# Varying an antibody Fv against a CopG domain protein

The target is a ribbon-helix-helix CopG domain-containing protein from Selenomonadaceae: MRNLQVLLSEEEHKGLEKRAETEGLPLSVYVRSLLLGDEDEFSAAYKEALARVTALAPGTEFNLKSLFGTDWTQSRGTKLTLGRTFYEMVRSSAVPTVKALGKDSSNIMQYKRL

The starting binder is an antibody Fv: VH: QVQLQESGPGLVKPSETLSLTCTVSGFLVSKRNWHWVRQAPGKGLEWLGVIFKSGDTEYNTPFTSRLTISVDTSKNQFSLKLSSVTAADTAVYYCARSYTSPMDHWGQGTLVTVSS VL: EIVLTQSPDFQSVTPKEKVTITCRASQSILAALHWYQQKPDQSPKLLIKHIPFLQSGIPSRFSGSGSGTDFTLTINSLEAEDAATYYCQQAYEWPLTFGQGTKLEIK

The two are predicted to dock like this:
């Protein structure tokens, strides 16, 4: 995973923040989708994960594999990045409708829809 | 406008191989996943299998030994071969597209009759 | 494999009525369920994907709900053109499976 740094004016940064908020996305995910377009497997998977979480009844326990079901077909790099990013967003309360339950015996992070 | 059209013989003899082609227009076959689904007369839908844009496949359990799904990107087509057919394989065969699992575009279907 | 059982198998319905079709899964599938409409002599058409999301171009009188094992397709104020067979499909585990279908006819 490599970082790309871009200098933005305060106005440019605030504009992107508002656009990301309108789409319901973390700023970094939104910016990545703009740079990579429709072929960005990671941003598409993250947006999809958020959408599927909204469909779960409160109290439902899940992991990213079960959340996607038969659609858990992304590349290994995307699965790894998605796992890390989703956990960080949940832990930071950026996804307030989900809490982390810890890893199961197979070392897979478990979540609960609140 | 995306269109899918099934083609192939409407009549196949028992024990032979059923071979169908789905021609895709208005969209690149390399960009999505492609399914075959069949429907016996008066019956419900039966999922046969999928080929992913990666080239990997998943087949329904009873067909794993008889079914092959493949893609020809140069012709913008994908195909089905079902070996050792019997009368139970008589059905309307549909091809369908998906980005993930919901099949958002379907062909019009083609009836294949297996008759001795 | 996951079995989907639809209810009812057949229903005679009057236009403008609210119609409810159920789909029950043999195990929890979270919300990994889709709904299709098949009109006579036509191919299936996607209505609802990944409960509850409506497919683009589908009238808002259609809605999907449920999670876990029990799912519902609702048609608010039935139109005559809605006479069709409806299928649920799960996408939780391979192989993909369909329900047996629910046929709606206009009285």
């Amino acid at each position: 995973m490599r970082n790309l740094q871009v200098l933005l004016s305060e106005e440019e940064h605030k504009g992107l923040e508002k656009r990301a908020e309108t789409e319901g996305l973390p700023l970094s995910v939104y910016v990545r989708s703009l740079l990579l377009g429709d072929e960005d497997e990671f941003s598409a998977a993250y947006k999809e994960a958020l959408a599927r979480v909204t469909a779960l009844a409160p109290g439902t326990e899940f992991n990213l594999k079960s959340l996607f079901g038969t659609d858990w077909t992304q590349s290994r790099g995307t699965k790894l990045t998605l796992g890390r990013t989703f956990y960080e967003m949940v832990r930071s309360s950026a996804v307030p409708t989900v809490k982390a339950l810890g890893k199961d015996s197979s070392n897979i992070m478990q979540y609960k829809r609140l | 406008q995306v269109q899918l059209q099934e083609s192939g013989p409407g009549l196949v003899k028992p024990s032979e191989t059923l071979s169908l082609t789905c021609t895709v227009s208005g969209f690149l076959v390399s960009k999505r996943n492609w399914h075959w689904v069949r429907q016996a007369p008066g019956k419900g839908l039966e999922w046969l299998g999928v080929i992913f844009k990666s080239g990997d496949t998943e087949y329904n359990t009873p067909f794993t030994s008889r079914l092959t799904i493949s893609v020809d990107t140069s012709k913008n087509q994908f195909s089905l071969k079902l070996s050792s057919v019997t009368a139970a394989d008589t059905a309307v065969y549909y091809c369908a597209r998906s980005y993930t699992s919901p099949m958002d575009h379907w062909g019009q279907g083609t009836l294949v009759t297996v008759s001795s | 494999e996951i079995v989907l059982t639809q209810s009812p198998d057949f229903q005679s319905v009057t236009p403008k009525e609210k119609v409810t079709i159920t789909c029950r899964a043999s195990q929890s599938i979270l919300a990994a369920l889709h709904w299709y409409q098949q009109k006579p002599d036509q191919s299936p058409k996607l209505l609802i994907k990944h409960i509850p999301f409506l497919q683009s171009g589908i009238p808002s009188r259609f809605s999907g709900s449920g999670s876990g094992t029990d799912f519902t397709l609702t048609i608010n104020s039935l139109e005559a053109e809605d006479a069709a067979t409806y299928y649920c499909q799960q996408a939780y585990e391979w192989p993909l499976t369909f329900g047996q279908g629910t046929k709606l006819e206009i009285k």

Binder residues are marked HC (heavy chain) or LC (light chain), and numbering is sequential along each chain. Each mutation's effect is judged from the interface of a computer-predicted structure, so neither structures nor outcomes are measured.

The site includes a helical stretch around target Ala51, Arg52 and Ala55, faced by CDR-L1 and CDR-L2. Further along, CDR-L3 meets target Ser66 and Thr70, while the HC reaches the loop residues Asp71 and Thr73. Each variant is built on and compared with the template, the best design so far.

## What does LC Trp94Val do?

The modelled interaction gets weaker. In CDR-L3, tryptophan rests against target Thr70, whereas the valine variant cannot be placed with confidence. The loss of a broad ring surface is a plausible cause.

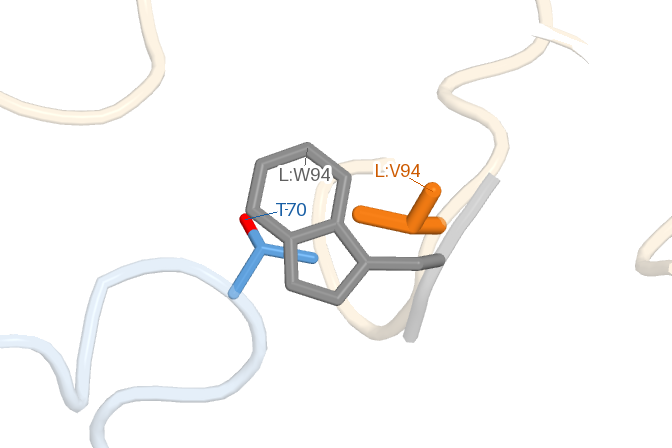
LC Trp94Val beside target Thr70, with the old side chain gray, the new one orange and target residues blue. Dashes in these pictures mark polar contacts in a single prediction; only those that persist from model to model count as bonds in the text.

## How does LC Phe53Tyr fare?

It strengthens the modelled interaction and enters the template. Both rings contact target Ala51 from CDR-L2, but tyrosine also hydrogen-bonds to that residue's backbone. Its added hydroxyl probably explains the gain, which comes despite LC Leu30 losing touch with target Leu56.

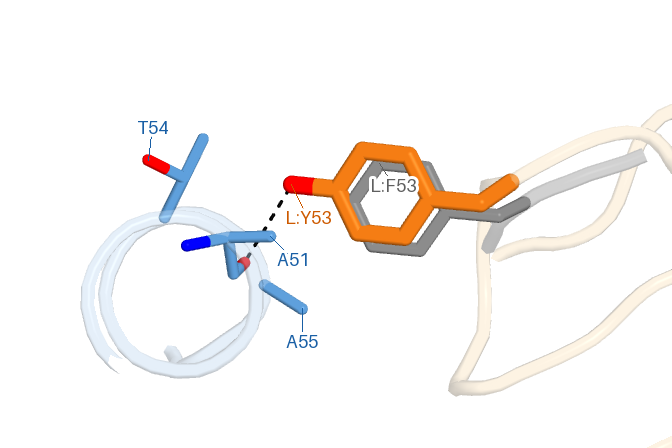
LC Phe53Tyr with target Ala51, Thr54 and Ala55.

## What happens with LC Ala31Pro?

Predicted binding weakens. This CDR-L1 alanine touches target Ala55, and proline reaches Leu56 as well. The contacts alone don't explain the loss, though proline may restrict the loop's backbone unfavorably.

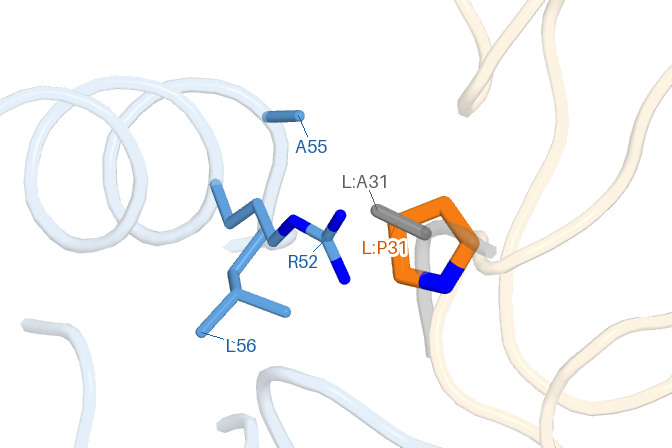
LC Ala31Pro with target Arg52, Ala55 and Leu56.

## What comes of LC Ala91His?

The modelled interaction is about the same, so alanine stays. This CDR-L3 position hydrogen-bonds to target Thr70 through its backbone, which histidine can do too. Elsewhere, LC Leu30 regains target Leu56, while LC His50 loses a hydrogen bond to target Arg52.

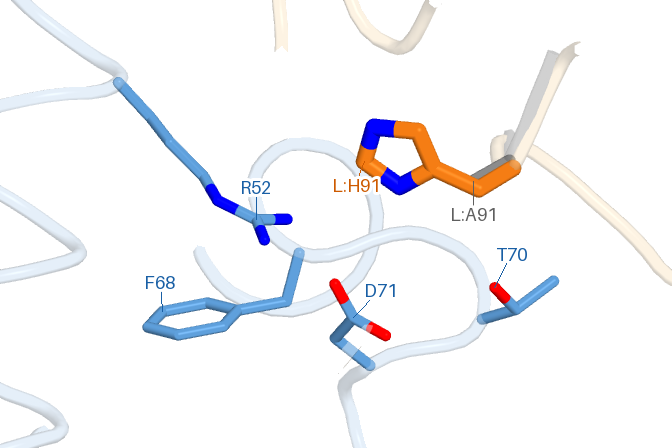
LC Ala91His with target Arg52, Phe68, Thr70 and Asp71.

## What about LC Tyr92Gly + LC Trp94Ser?

The modelled interaction gets far weaker. In the template, these CDR-L3 rings lie against target Ser66 and Thr70 respectively, and without them no reliable binding arrangement emerges. Lost surface and glycine's flexibility may both matter, but the mutations' shares cannot be separated.

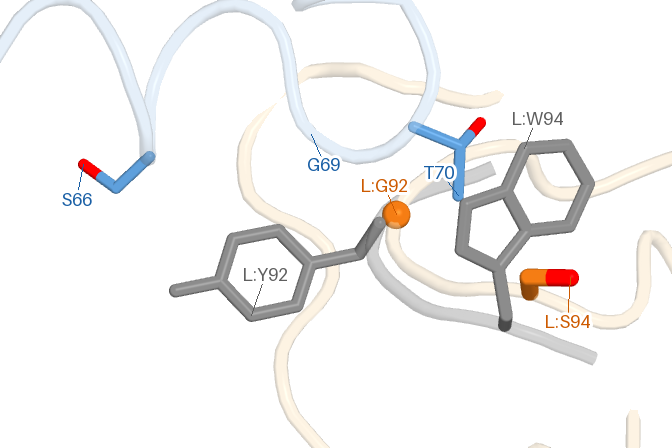
LC Tyr92Gly + LC Trp94Ser with target Ser66, Gly69 and Thr70.

## How does LC Ala91Leu compare?

Leucine gives a weaker modelled interaction. The backbone bonds to target Thr70 survive, and the hydrogen bond from LC His50 to target Arg52 disappears. Histidine at LC position 91 loses that same bond without a penalty, so leucine's cost remains unexplained.

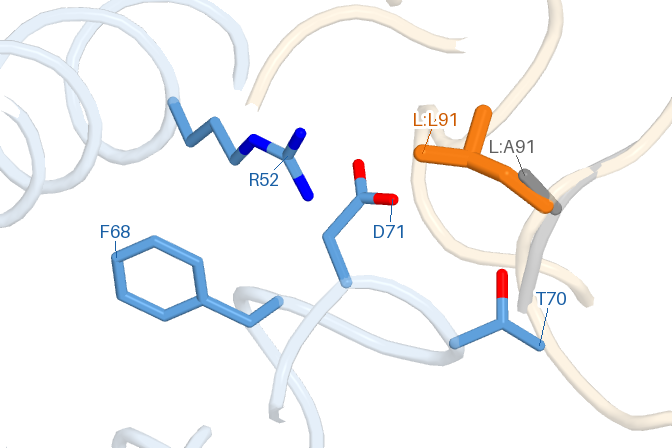
LC Ala91Leu with target Arg52, Phe68, Thr70 and Asp71.

## What does LC Ala32Asn + LC Tyr92Phe do?

The modelled interaction gets stronger, and both mutations are carried forward. In CDR-L1, alanine has no steady partner, whereas asparagine's amide hydrogen-bonds to the backbone of target Ser66. Phenylalanine preserves the ring contact with Ser66 and shows a backbone bond to target Thr70, as tyrosine does in the starting design. The asparagine bond is a tempting explanation, but neither mutation is tested alone.

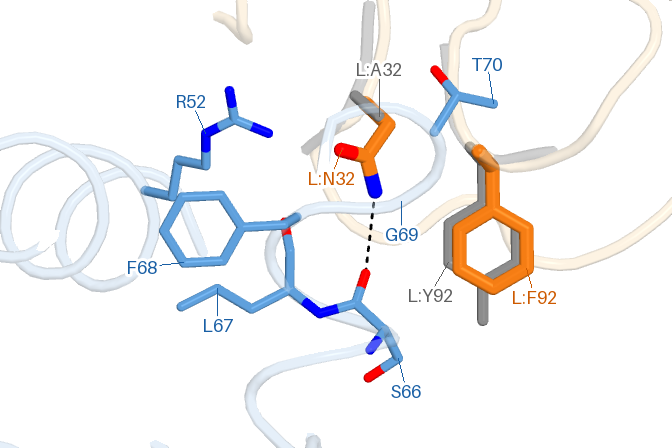
LC Ala32Asn + LC Tyr92Phe with target Arg52 and Ser66 through Thr70.

## Where does HC Phe52Gln lead?

Predicted binding holds level, and the template is unchanged. In CDR-H2, phenylalanine only grazes target Thr73. Glutamine makes fuller contact, and HC Lys53 gains a salt bridge to target Glu41, without an evident net benefit.

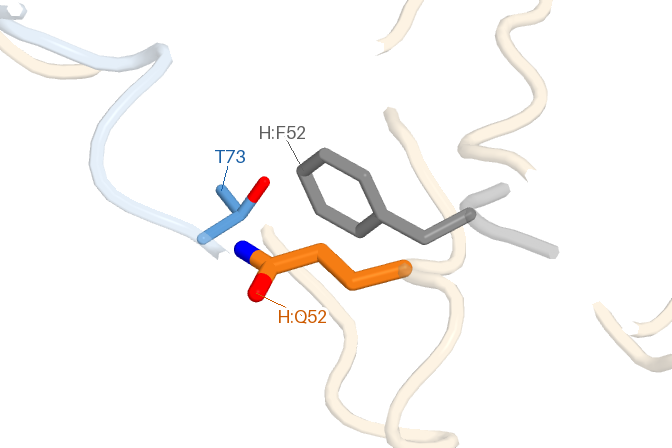
HC Phe52Gln with target Thr73.

## How does LC Tyr53Trp fare?

It weakens the modelled interaction. Tryptophan keeps both the contact and the hydrogen bond with target Ala51, and also reaches Thr54. The HC contacts rearrange, however: new ones form with target Thr73 and Glu41, while HC Thr100 and HC Ser101 in CDR-H3 let go of target Asp71. That loss, which includes hydrogen bonds, may outweigh the gains.

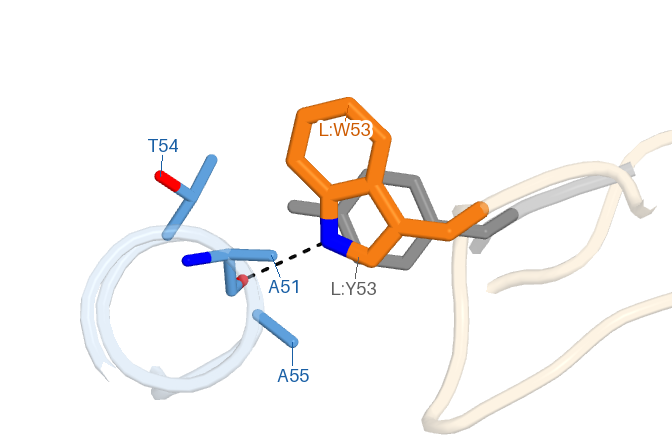
LC Tyr53Trp with target Ala51, Thr54 and Ala55.

## What happens with LC Pro52Ile?

A stronger modelled interaction makes this variant the template. Either residue sits against target Ala55 from CDR-L2. Elsewhere, LC Asn32 gains a hydrogen bond to target Arg52, and LC Ala31 loses its contact with target Ala55. Replacing the rigid proline may let the neighboring loops settle more favorably.

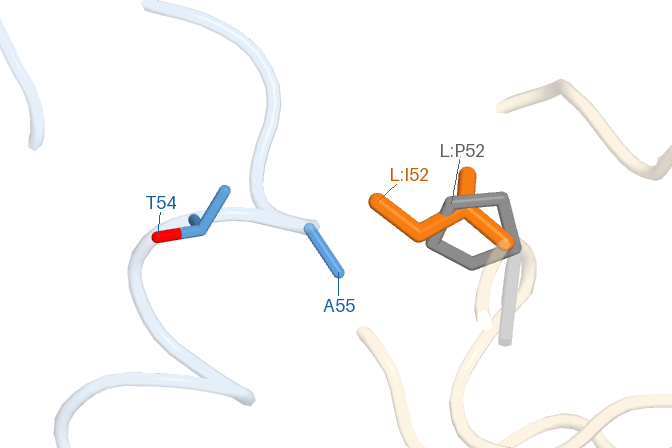
LC Pro52Ile with target Thr54 and Ala55.

## What comes of LC Ala91Gly + LC Trp94Tyr?

Together they weaken predicted binding. Glycine retains the backbone bonds to target Thr70, while tyrosine takes over tryptophan's contact there and adds a hydrogen bond. HC Thr100 also gains target Glu48. These contacts don't account for the decline, though a looser loop or a smaller ring might.

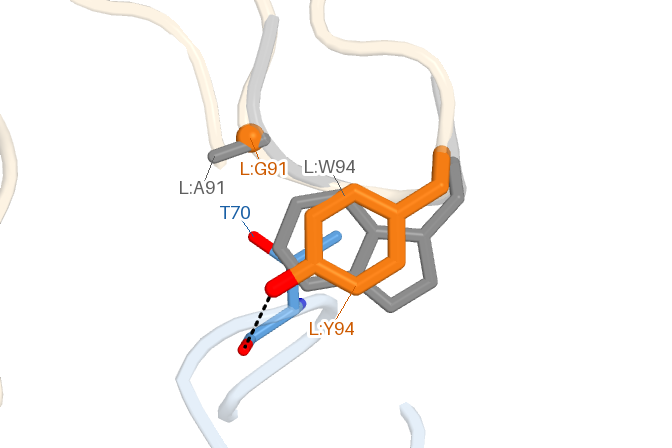
LC Ala91Gly + LC Trp94Tyr with target Thr70.

## What does LC Glu93Asp do?

The modelled interaction hardly changes, and glutamate remains. Both acidic residues merely brush target Thr70 from CDR-L3, so shortening the side chain probably disturbs little.

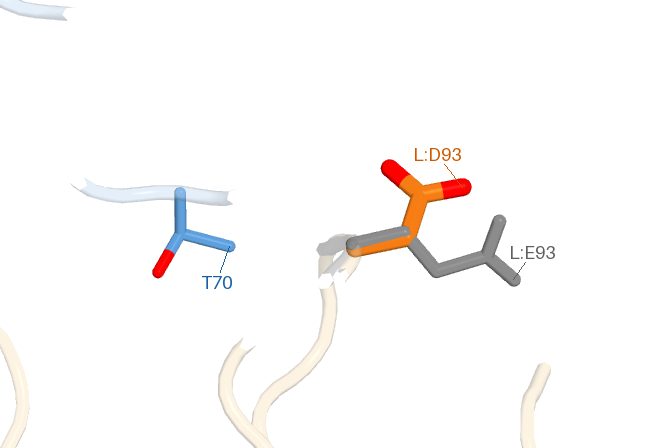
LC Glu93Asp with target Thr70.

## How does LC Phe92Asn compare?

Predicted strength is much the same, so the template keeps phenylalanine. Its contact with target Ser66 gives way to glancing touches on Ser66, Gly69 and Thr70. A ring therefore seems optional here, at least in this template.

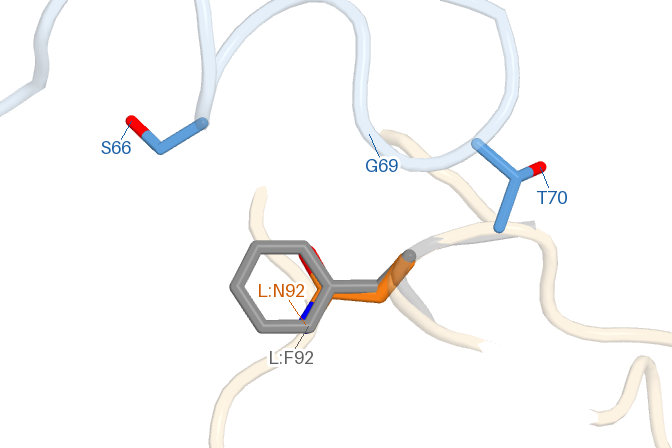
LC Phe92Asn with target Ser66, Gly69 and Thr70.

## What about LC Leu96Ile?

The modelled interaction stays level, and leucine is retained. Isoleucine loosens this CDR-L3 position's contact with target Thr70, while LC Ala31 regains target Ala55. A hydrophobic side chain of the same size appears to be tolerated.

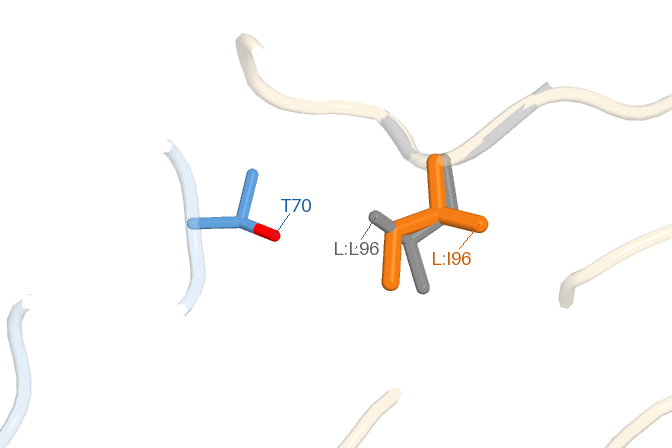
LC Leu96Ile with target Thr70.

## Where does LC His50Trp lead?

Computed binding is essentially unchanged, so histidine stays. It leans on target Arg52 from CDR-L2, and tryptophan extends the footprint to Glu48 and Ala51. Covering more of the helix brings no clear advantage.

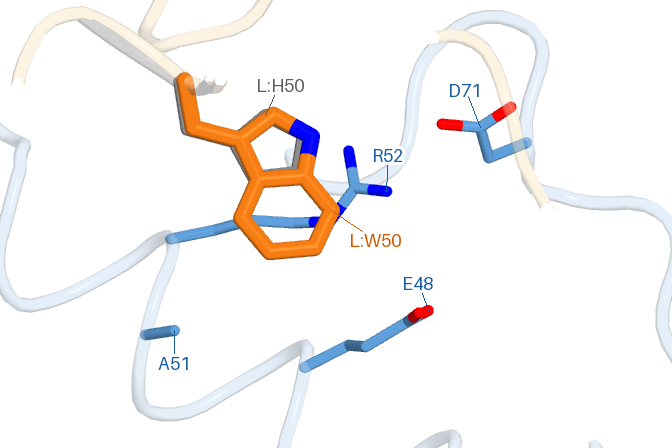
LC His50Trp with target Glu48, Ala51, Arg52 and Asp71.

## What happens with LC Leu96Tyr?

The modelled interaction gets weaker. Both side chains contact target Thr70, so the contacts offer no explanation. Since isoleucine is tolerated, tyrosine may be too bulky or too polar for this spot.

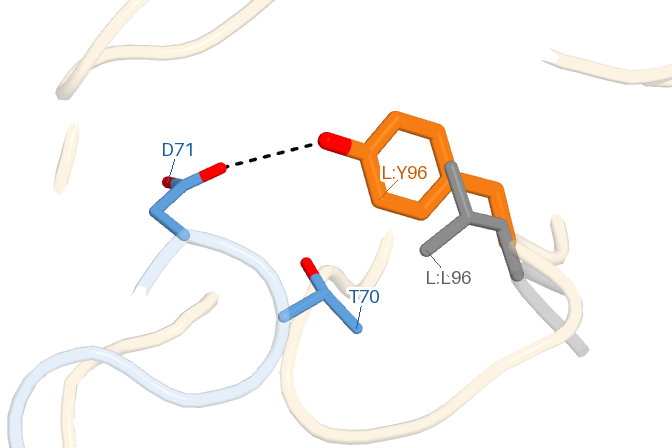
LC Leu96Tyr with target Thr70 and Asp71.

## The best design and what the target favors

The best design carries LC Ala32Asn + LC Pro52Ile + LC Phe53Tyr + LC Tyr92Phe. Its interface is confidently predicted, and its modelled interaction is far stronger than the starting design's.

Its sequence is: VH: QVQLQESGPGLVKPSETLSLTCTVSGFLVSKRNWHWVRQAPGKGLEWLGVIFKSGDTEYNTPFTSRLTISVDTSKNQFSLKLSSVTAADTAVYYCARSYTSPMDHWGQGTLVTVSS VL: EIVLTQSPDFQSVTPKEKVTITCRASQSILANLHWYQQKPDQSPKLLIKHIIYLQSGIPSRFSGSGSGTDFTLTINSLEAEDAATYYCQQAFEWPLTFGQGTKLEIK

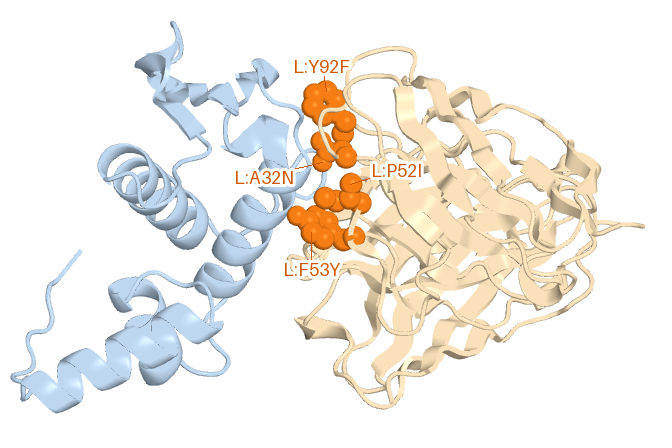
The final complex, with the target pale blue, the binder pale orange and side chains that differ from the start as orange spheres.

The predictions favor an interface carried by the light chain. Along the target helix, they favor LC Tyr53, whose ring and hydroxyl both engage target Ala51, and hydrophobic LC Ile52 against target Ala55. Histidine or tryptophan can serve at LC position 50 beside target Arg52. In CDR-L1, LC Leu30 covers target Leu56 and Ser66, while polar LC Asn32, introduced together with LC Phe92, bridges target Arg52 and the Ser66 backbone.

Around target Thr70, the preferred arrangement combines the large ring of LC Trp94, leucine or isoleucine at LC position 96, and backbone hydrogen bonds from LC position 91, where alanine and histidine do about equally well. LC positions 92 and 93 and HC position 52 allow some variation.

The models argue against proline at LC position 31, tryptophan at 53, leucine at 91, a small side chain at 94 and tyrosine at 96. Extra contacts alone are a poor guide, since several variants add them with no gain in predicted binding.